# Side-chain swaps in a minibinder against a DUF4926 domain-containing protein

Target, a DUF4926 domain-containing protein: MEFNQYDVVKVLEIHNPEKLKGCGSGIGYSSPKIGDIGTIVEIYTDPFLGYDIECSDEQGITKWLTTFQPSEIKMELV

Starting binder: NKIKQIKKAIKIFENALIDTENQVKKVIESAESPEELFDPKSPPGRLMRLLRILFKLKVYKFFKSLKKILNQ

Here is the predicted structure of the unmutated complex.
């Protein structure tokens, strides 16, 4: 599965327990949760493939902005 | 109907920009020096990079919302 910048994704699984405990990157007010709808903001390839994913609430406030390697998250395009 | 939807999109964008500004202020306050804010390997510099891309996302989402409303 290949993802692109600004793709909208649904979080299906999170495989890093540390990212369930807090705001990961220090931005936002909640932790990532299964079922959240996020947007891929940036994709990194160096040193490893990684996705910055943002989830915001209905008011436009960022709930979380968290970096995931592919092994840490299962997600699907929305 | 479209004008009402546009006003809602503007409010969401306004909220997002204020939130981003508040996060930027917090990161600036956490830095030990101005140089850290531009160092992508430091914690404040890494957060500033993320906030720059977050700002781009908020602008992108706003105009995407406008396009969607106008194409209804």
């Amino acid at each position: 599965m290949e993802f692109n910048q600004y793709d909208v994704v649904k979080v299906l699984e999170i495989h890093n327990p540390e990212k369930l405990k807090g705001c990961g990157s220090g931005i936002g007010y909640s932790s990532p949760k299964i079922g959240d709808i996020g947007t891929i903001v940036e994709i990194y390839t160096d040193p490893f493939l990684g996705y910055d994913i943002e989830c915001s609430d209905e008011q436009g406030i960022t709930k979380w902005l968290t970096t995931f390697q592919p092994s840490e998250i299962k997600m699907e395009l929305v | 109907n479209k004008i009402k939807q546009i006003k809602k999109a503007i409010k969401i964008f306004e909220n997002a920009l204020i939130d981003t500004e508040n996060q930027v202020k917090k990161v600036i306050e956490s830095a030990e020096s101005p140089e850290e804010l531009f160092d992508p390997k430091s914690p404040p510099g890494r957060l500033m990079r993320l906030l720059r891309i977050l700002f781009k996302l908020k602008v992108y989402k706003f105009f995407k919302s406008l396009k969607k409303i106008l194409n209804q």

All structures and binding outcomes here were computed rather than measured.

1. For the p.Ala16Gln/p.Lys58Asn variant, predicted affinity fell relative to the baseline (the best design so far, initially the starting binder). In binder helix 3, Lys58 had formed a salt bridge with target Glu54 and hydrogen bonds to target Gly60 and Thr62. The shorter, neutral Asn kept none, which probably outweighed a new bond from binder Gln16 to the target Gly60 backbone.

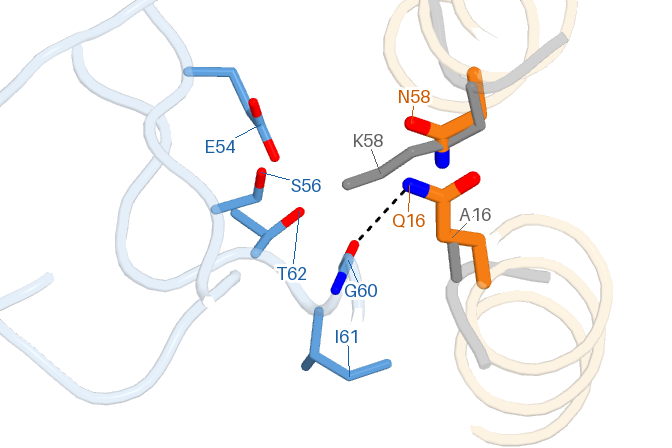
The p.Ala16Gln/p.Lys58Asn swaps near target Glu54, Gly60 and Thr62, with old side chains gray, new ones orange and target residues blue. Dashes in these pictures mark polar contacts in a single prediction; a bond that most other predictions lack is treated as absent in the text.

2. The predicted status of p.Asn15Asp/p.Leu54Ile/p.Lys58Tyr/p.Lys61Arg was greatly diminished affinity versus the baseline. The variant could not be placed reliably on the target, so its contacts were unknown. Both replaced lysines had paired with target Glu54; Arg preserved the necessary charge, but Tyr did not.

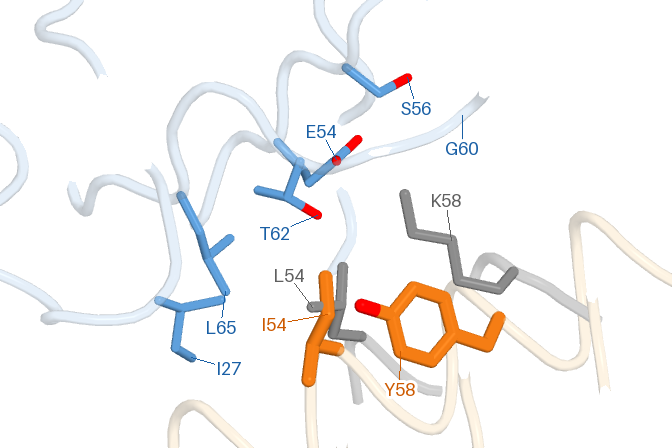
The p.Leu54Ile/p.Lys58Tyr swaps near target Glu54, Thr62 and Leu65.

3. Relative to the baseline, p.Asn15Leu/p.Leu57Gln was predicted to bind far worse. Binder Leu57 had rested against target strand residues Tyr6, Thr39, Val41 and Glu54, whereas polar Gln retained only Val41. In binder helix 1, Leu15 could not reproduce the Asn hydrogen bond to the target Gln59 backbone. Either loss may have mattered.

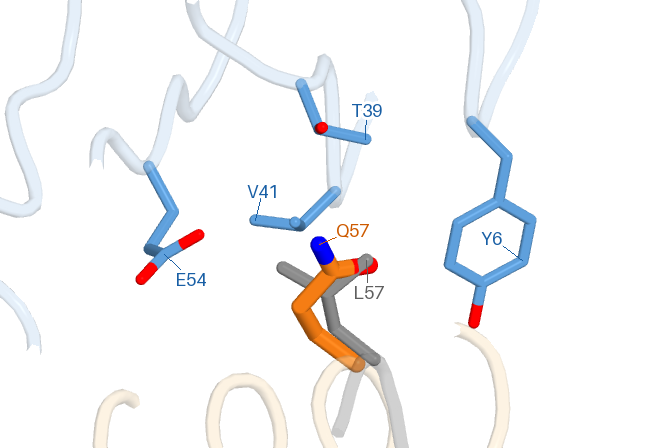
The p.Leu57Gln swap among target Tyr6, Thr39, Val41 and Glu54.

4. For p.Asp19Asn/p.Leu51Val/p.Ile53Ala/p.Leu57Pro, modelled affinity fell far below the baseline. Binder Asn19 and Val51 preserved their predecessors' contacts, but Ala53 only grazed the target, and Pro57 lost target Thr39 and Glu54. Proline, lacking a backbone amide hydrogen, may also have destabilized helix 3.

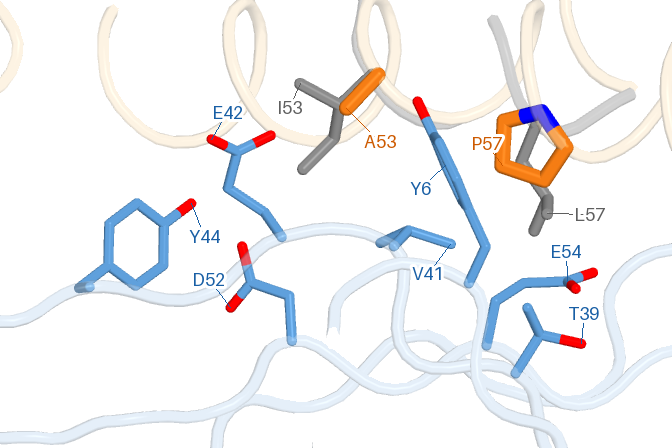
The p.Ile53Ala/p.Leu57Pro swaps facing target Tyr6, Val41 and Glu42.

5. With p.Ala16Asn/p.Leu51Gln, computed affinity was sharply diminished versus the baseline. No dependable binding arrangement emerged to explain why. Binder Ala16 had brushed target Gly60, and binder Leu51 had leaned on target Ile27, a nonpolar loop residue that presumably suited an amide less well.

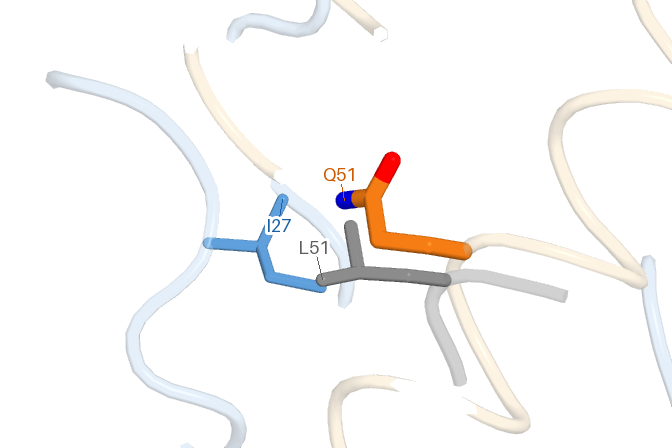
The p.Leu51Gln swap beside target Ile27.

6. Relative to the baseline, p.Asn15Leu/p.Gln23Ile/p.Arg49Glu/p.Lys58Asn was expected to bind much worse. Binder Leu15 and Ile23 packed against target Gln59 and Ile27, respectively, while binder Glu49 hardly reached the target Tyr44 that Arg had covered. The added packing apparently could not offset the polar bonds lost at binder positions 15 and 58.

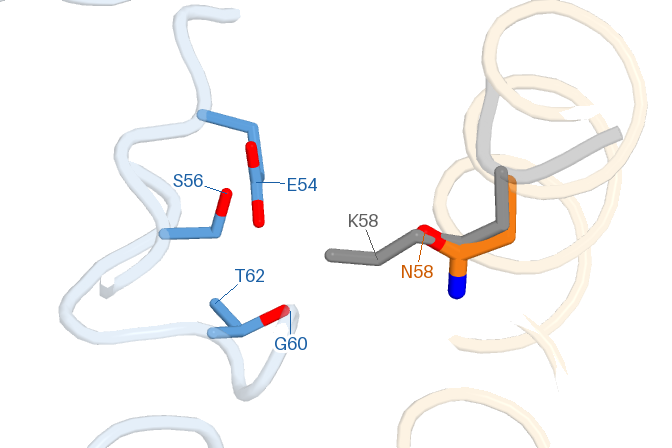
The p.Lys58Asn swap near target Glu54, Gly60 and Thr62.

7. For the p.Leu51Gln/p.Leu54Arg variant, predicted affinity dropped below the baseline. Binder position 54 exchanged packing against target Glu54 for contact with target Leu65 and Thr62, including a hydrogen bond to the latter. Binder Gln51, however, nearly lost target Ile27, again suggesting that this site preferred a hydrophobic partner.

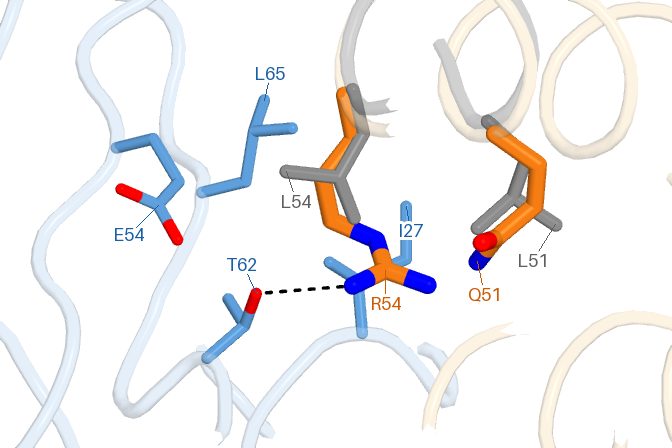
The p.Leu51Gln/p.Leu54Arg swaps near target Ile27, Thr62 and Leu65.

8. The modelled status of p.Ala16Leu/p.Lys64His was much lower affinity than the baseline. Binder Leu16, like Ala, only skimmed target Gly60, and binder His64 gave up a marginal contact with target Val8. These small changes did not explain the result, although contacts also disappeared elsewhere, including that of binder Leu51 with target Ile27.

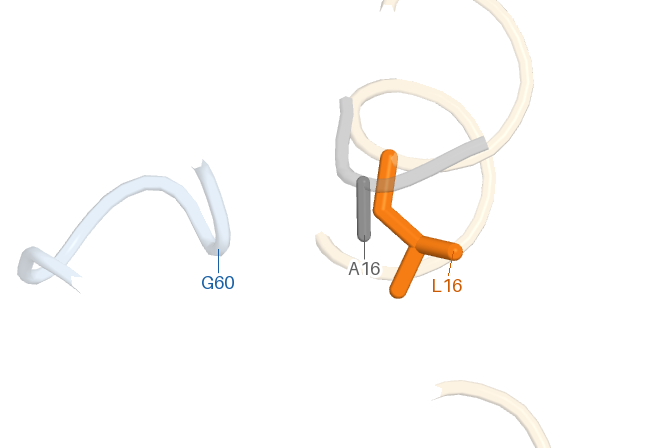
The p.Ala16Leu swap beside target Gly60.

9. Compared with the baseline, p.Leu50Ser/p.Leu57Ala was predicted to bind worse. Binder Leu50 had lain against target Ile27 and Leu65, which Ser scarcely reached, and binder Ala57 held only target Val41. Shortening both side chains probably left nonpolar target surface uncovered.

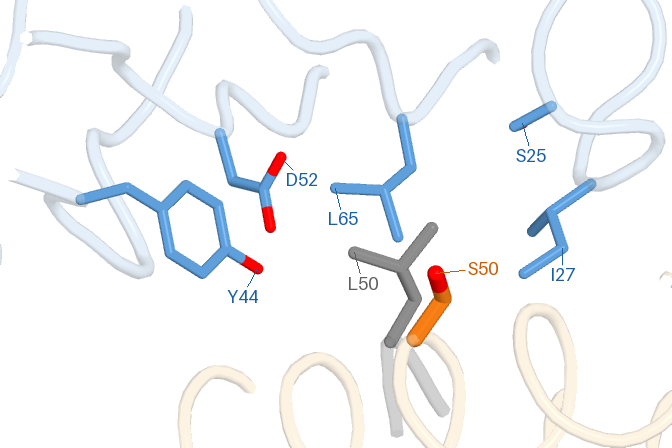
The p.Leu50Ser swap near target Ile27, Asp52 and Leu65.

10. For p.Gln23Arg/p.Arg49Glu, computed affinity stayed about level with the baseline. Binder Arg23 settled against target Ile27 and Gly28, which Gln had only brushed, while binder Glu49 lost target Tyr44. The effects may have cancelled, or both may have been small. The swaps were not kept.

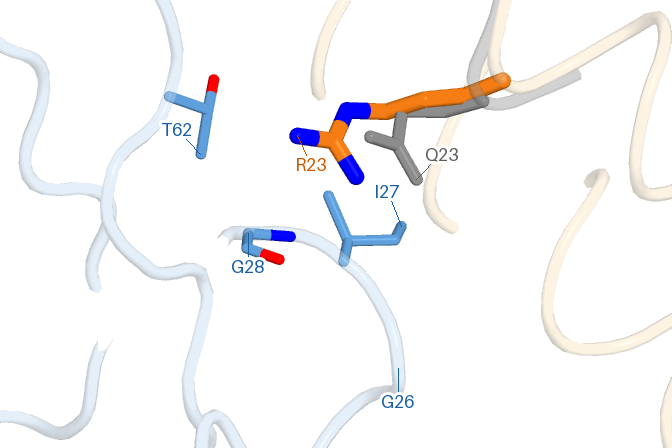
The p.Gln23Arg swap beside target Gly26, Ile27 and Gly28.

11. With p.Leu57Asp/p.Tyr60Asp, predicted affinity was greatly diminished versus the baseline. Binder Asp57 retained only target Tyr6 as a packing partner and placed a negative charge near target Glu54. Binder Asp60 lost the contact that the aromatic ring had made with target Tyr6. Repulsion probably compounded the lost packing.

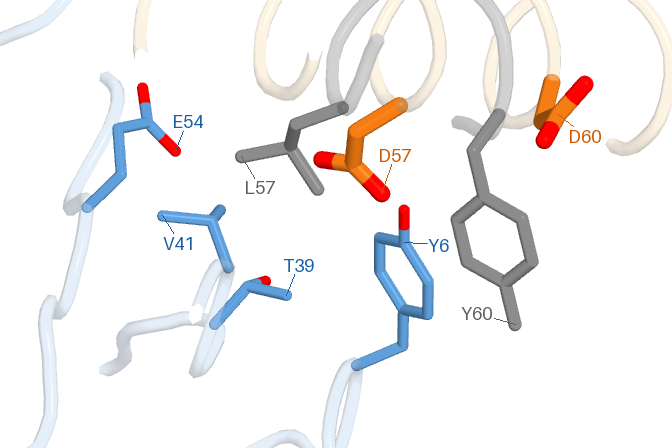
The p.Leu57Asp/p.Tyr60Asp swaps facing target Tyr6 and Glu54.

12. Relative to the baseline, p.Asn15Leu/p.Ala16His was expected to bind far worse. Binder His16 gained a hydrogen bond to the target Gly60 backbone, but binder Leu15 lost target Gln59, and binder Asp19 and Lys58 lost their bonds to target Thr62. As in the first variant, a larger residue at position 16 may have disturbed neighboring interactions.

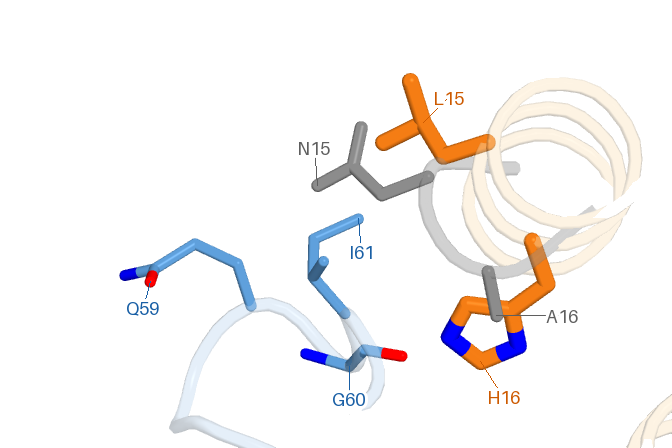
The p.Asn15Leu/p.Ala16His swaps along target Gln59, Gly60 and Ile61.

13. For the p.Pro44Gln/p.Arg49His/p.Leu50Lys/p.Lys61Gln variant, predicted affinity rose above the baseline. Binder Lys50 kept the leucine's packing against target Ile27 and Leu65, adding a salt bridge to target Asp52 and a hydrogen bond to target Thr67. Its hydrocarbon stem and charged tip plausibly suited this mixed surface. Binder His49 hydrogen-bonded to target Tyr44, where Arg had only packed. Binder position 44 made no lasting contact before or after, and Gln61 gave up the lysine's bonds to target Glu54 and Ser56. No swap could be credited alone, and all four entered the new baseline.

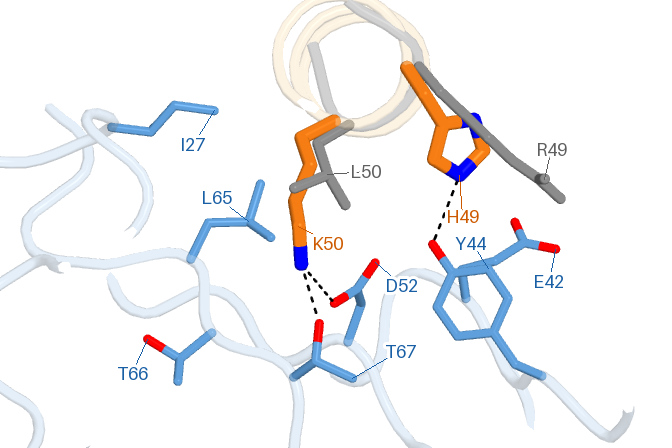
The p.Arg49His/p.Leu50Lys swaps among target Ile27, Tyr44, Asp52, Leu65 and Thr67.

14. The computed status of p.Asn15Ser/p.Leu47Tyr/p.Ile53Phe/p.Leu57Glu was greatly diminished affinity versus the new baseline. Binder Ser15 kept the bond to target Gln59. Binder Tyr47 shifted from target Gly26 and Ile27 to Ser25, and binder Phe53 from target Val41 and Asp52 to Glu42. Binder Glu57 preserved the leucine's packing partners but brought like charge close to target Glu54, a likely penalty.

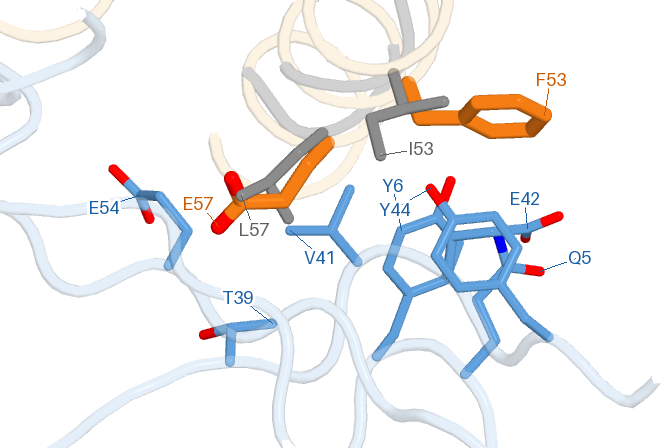
The p.Ile53Phe/p.Leu57Glu swaps facing target Tyr6, Val41, Glu42 and Glu54.

15. Relative to the baseline, p.Leu54Met/p.Tyr60Asp was predicted to bind much worse. Binder Met54 extended its packing beyond target Glu54 to Thr62 and Leu65. However, binder Asp60 again lost target Tyr6, and binder Leu57 slipped off target Glu54, losses that may have outweighed the gain.

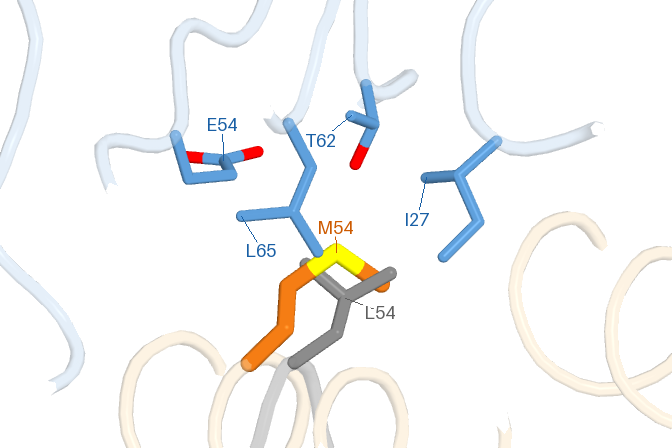
The p.Leu54Met swap near target Glu54, Thr62 and Leu65.

16. With p.Ile53Asn/p.Phe63Arg, modelled affinity improved over the baseline. Binder Asn53 traded packing against target Val41 and Asp52 for a hydrogen bond to target Glu42, and binder His49 moved its bond from target Tyr44 to the same carboxylate. Paired donors plausibly suited this acidic residue. Binder position 63 had no stable target contact in either form, though an indirect contribution remained possible. Both swaps were kept.

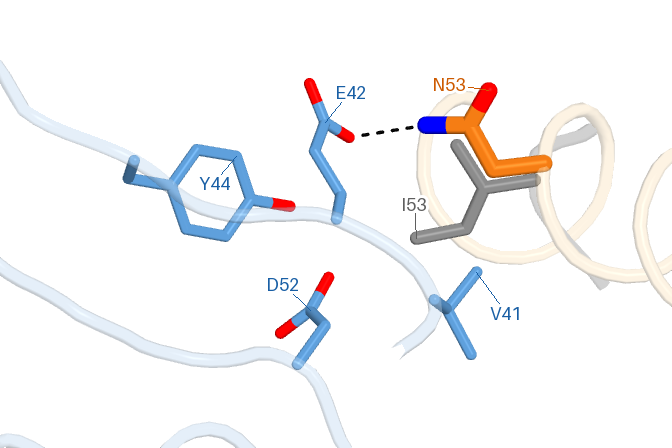
The p.Ile53Asn swap near target Val41, Glu42, Tyr44 and Asp52.

The best design overall carried p.Pro44Gln/p.Arg49His/p.Leu50Lys/p.Ile53Asn/p.Lys61Gln/p.Phe63Arg and was predicted to bind better than the start, with a confidently modelled interface.

Final binder: NKIKQIKKAIKIFENALIDTENQVKKVIESAESPEELFDPKSPQGRLMHKLRNLFKLKVYQFRKSLKKILNQ

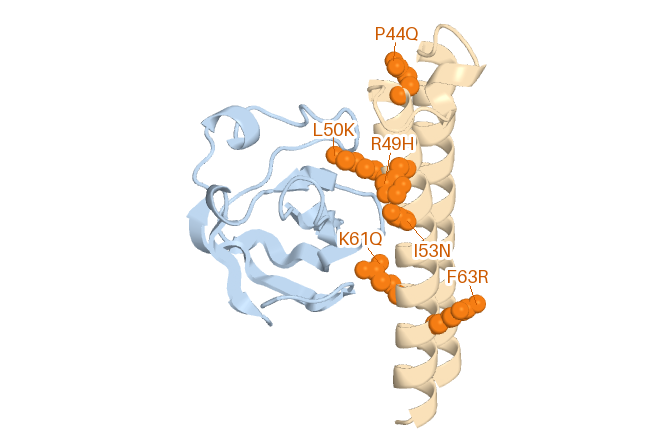
The final complex, with the target pale blue, the binder pale orange and side chains that differed from the start as orange spheres.

The predictions favored a binder whose helix 3 combined nonpolar packing with partners for the target's acidic residues, although no swap was tested alone. Packing came from binder Leu47 and Leu51 against target Ile27, binder Leu54 against target Glu54 and Leu65, and binder Leu57 and Tyr60 around target Tyr6. The favored polar groups were lysines at binder positions 50 and 58, facing target Asp52 and Glu54, and hydrogen-bond donors at 49 and 53, facing target Glu42. In helix 1, binder Ile12, Asn15 and Asp19 held the target loop from Gln59 to Thr62, with small Ala preferred at binder position 16.

The predictions disfavored variants that shortened binder Leu57 or made it polar, put an acid at 57 or 60, placed Gln at 51, or removed Lys58, whereas Lys61 could be replaced. New contacts elsewhere did not rescue those variants.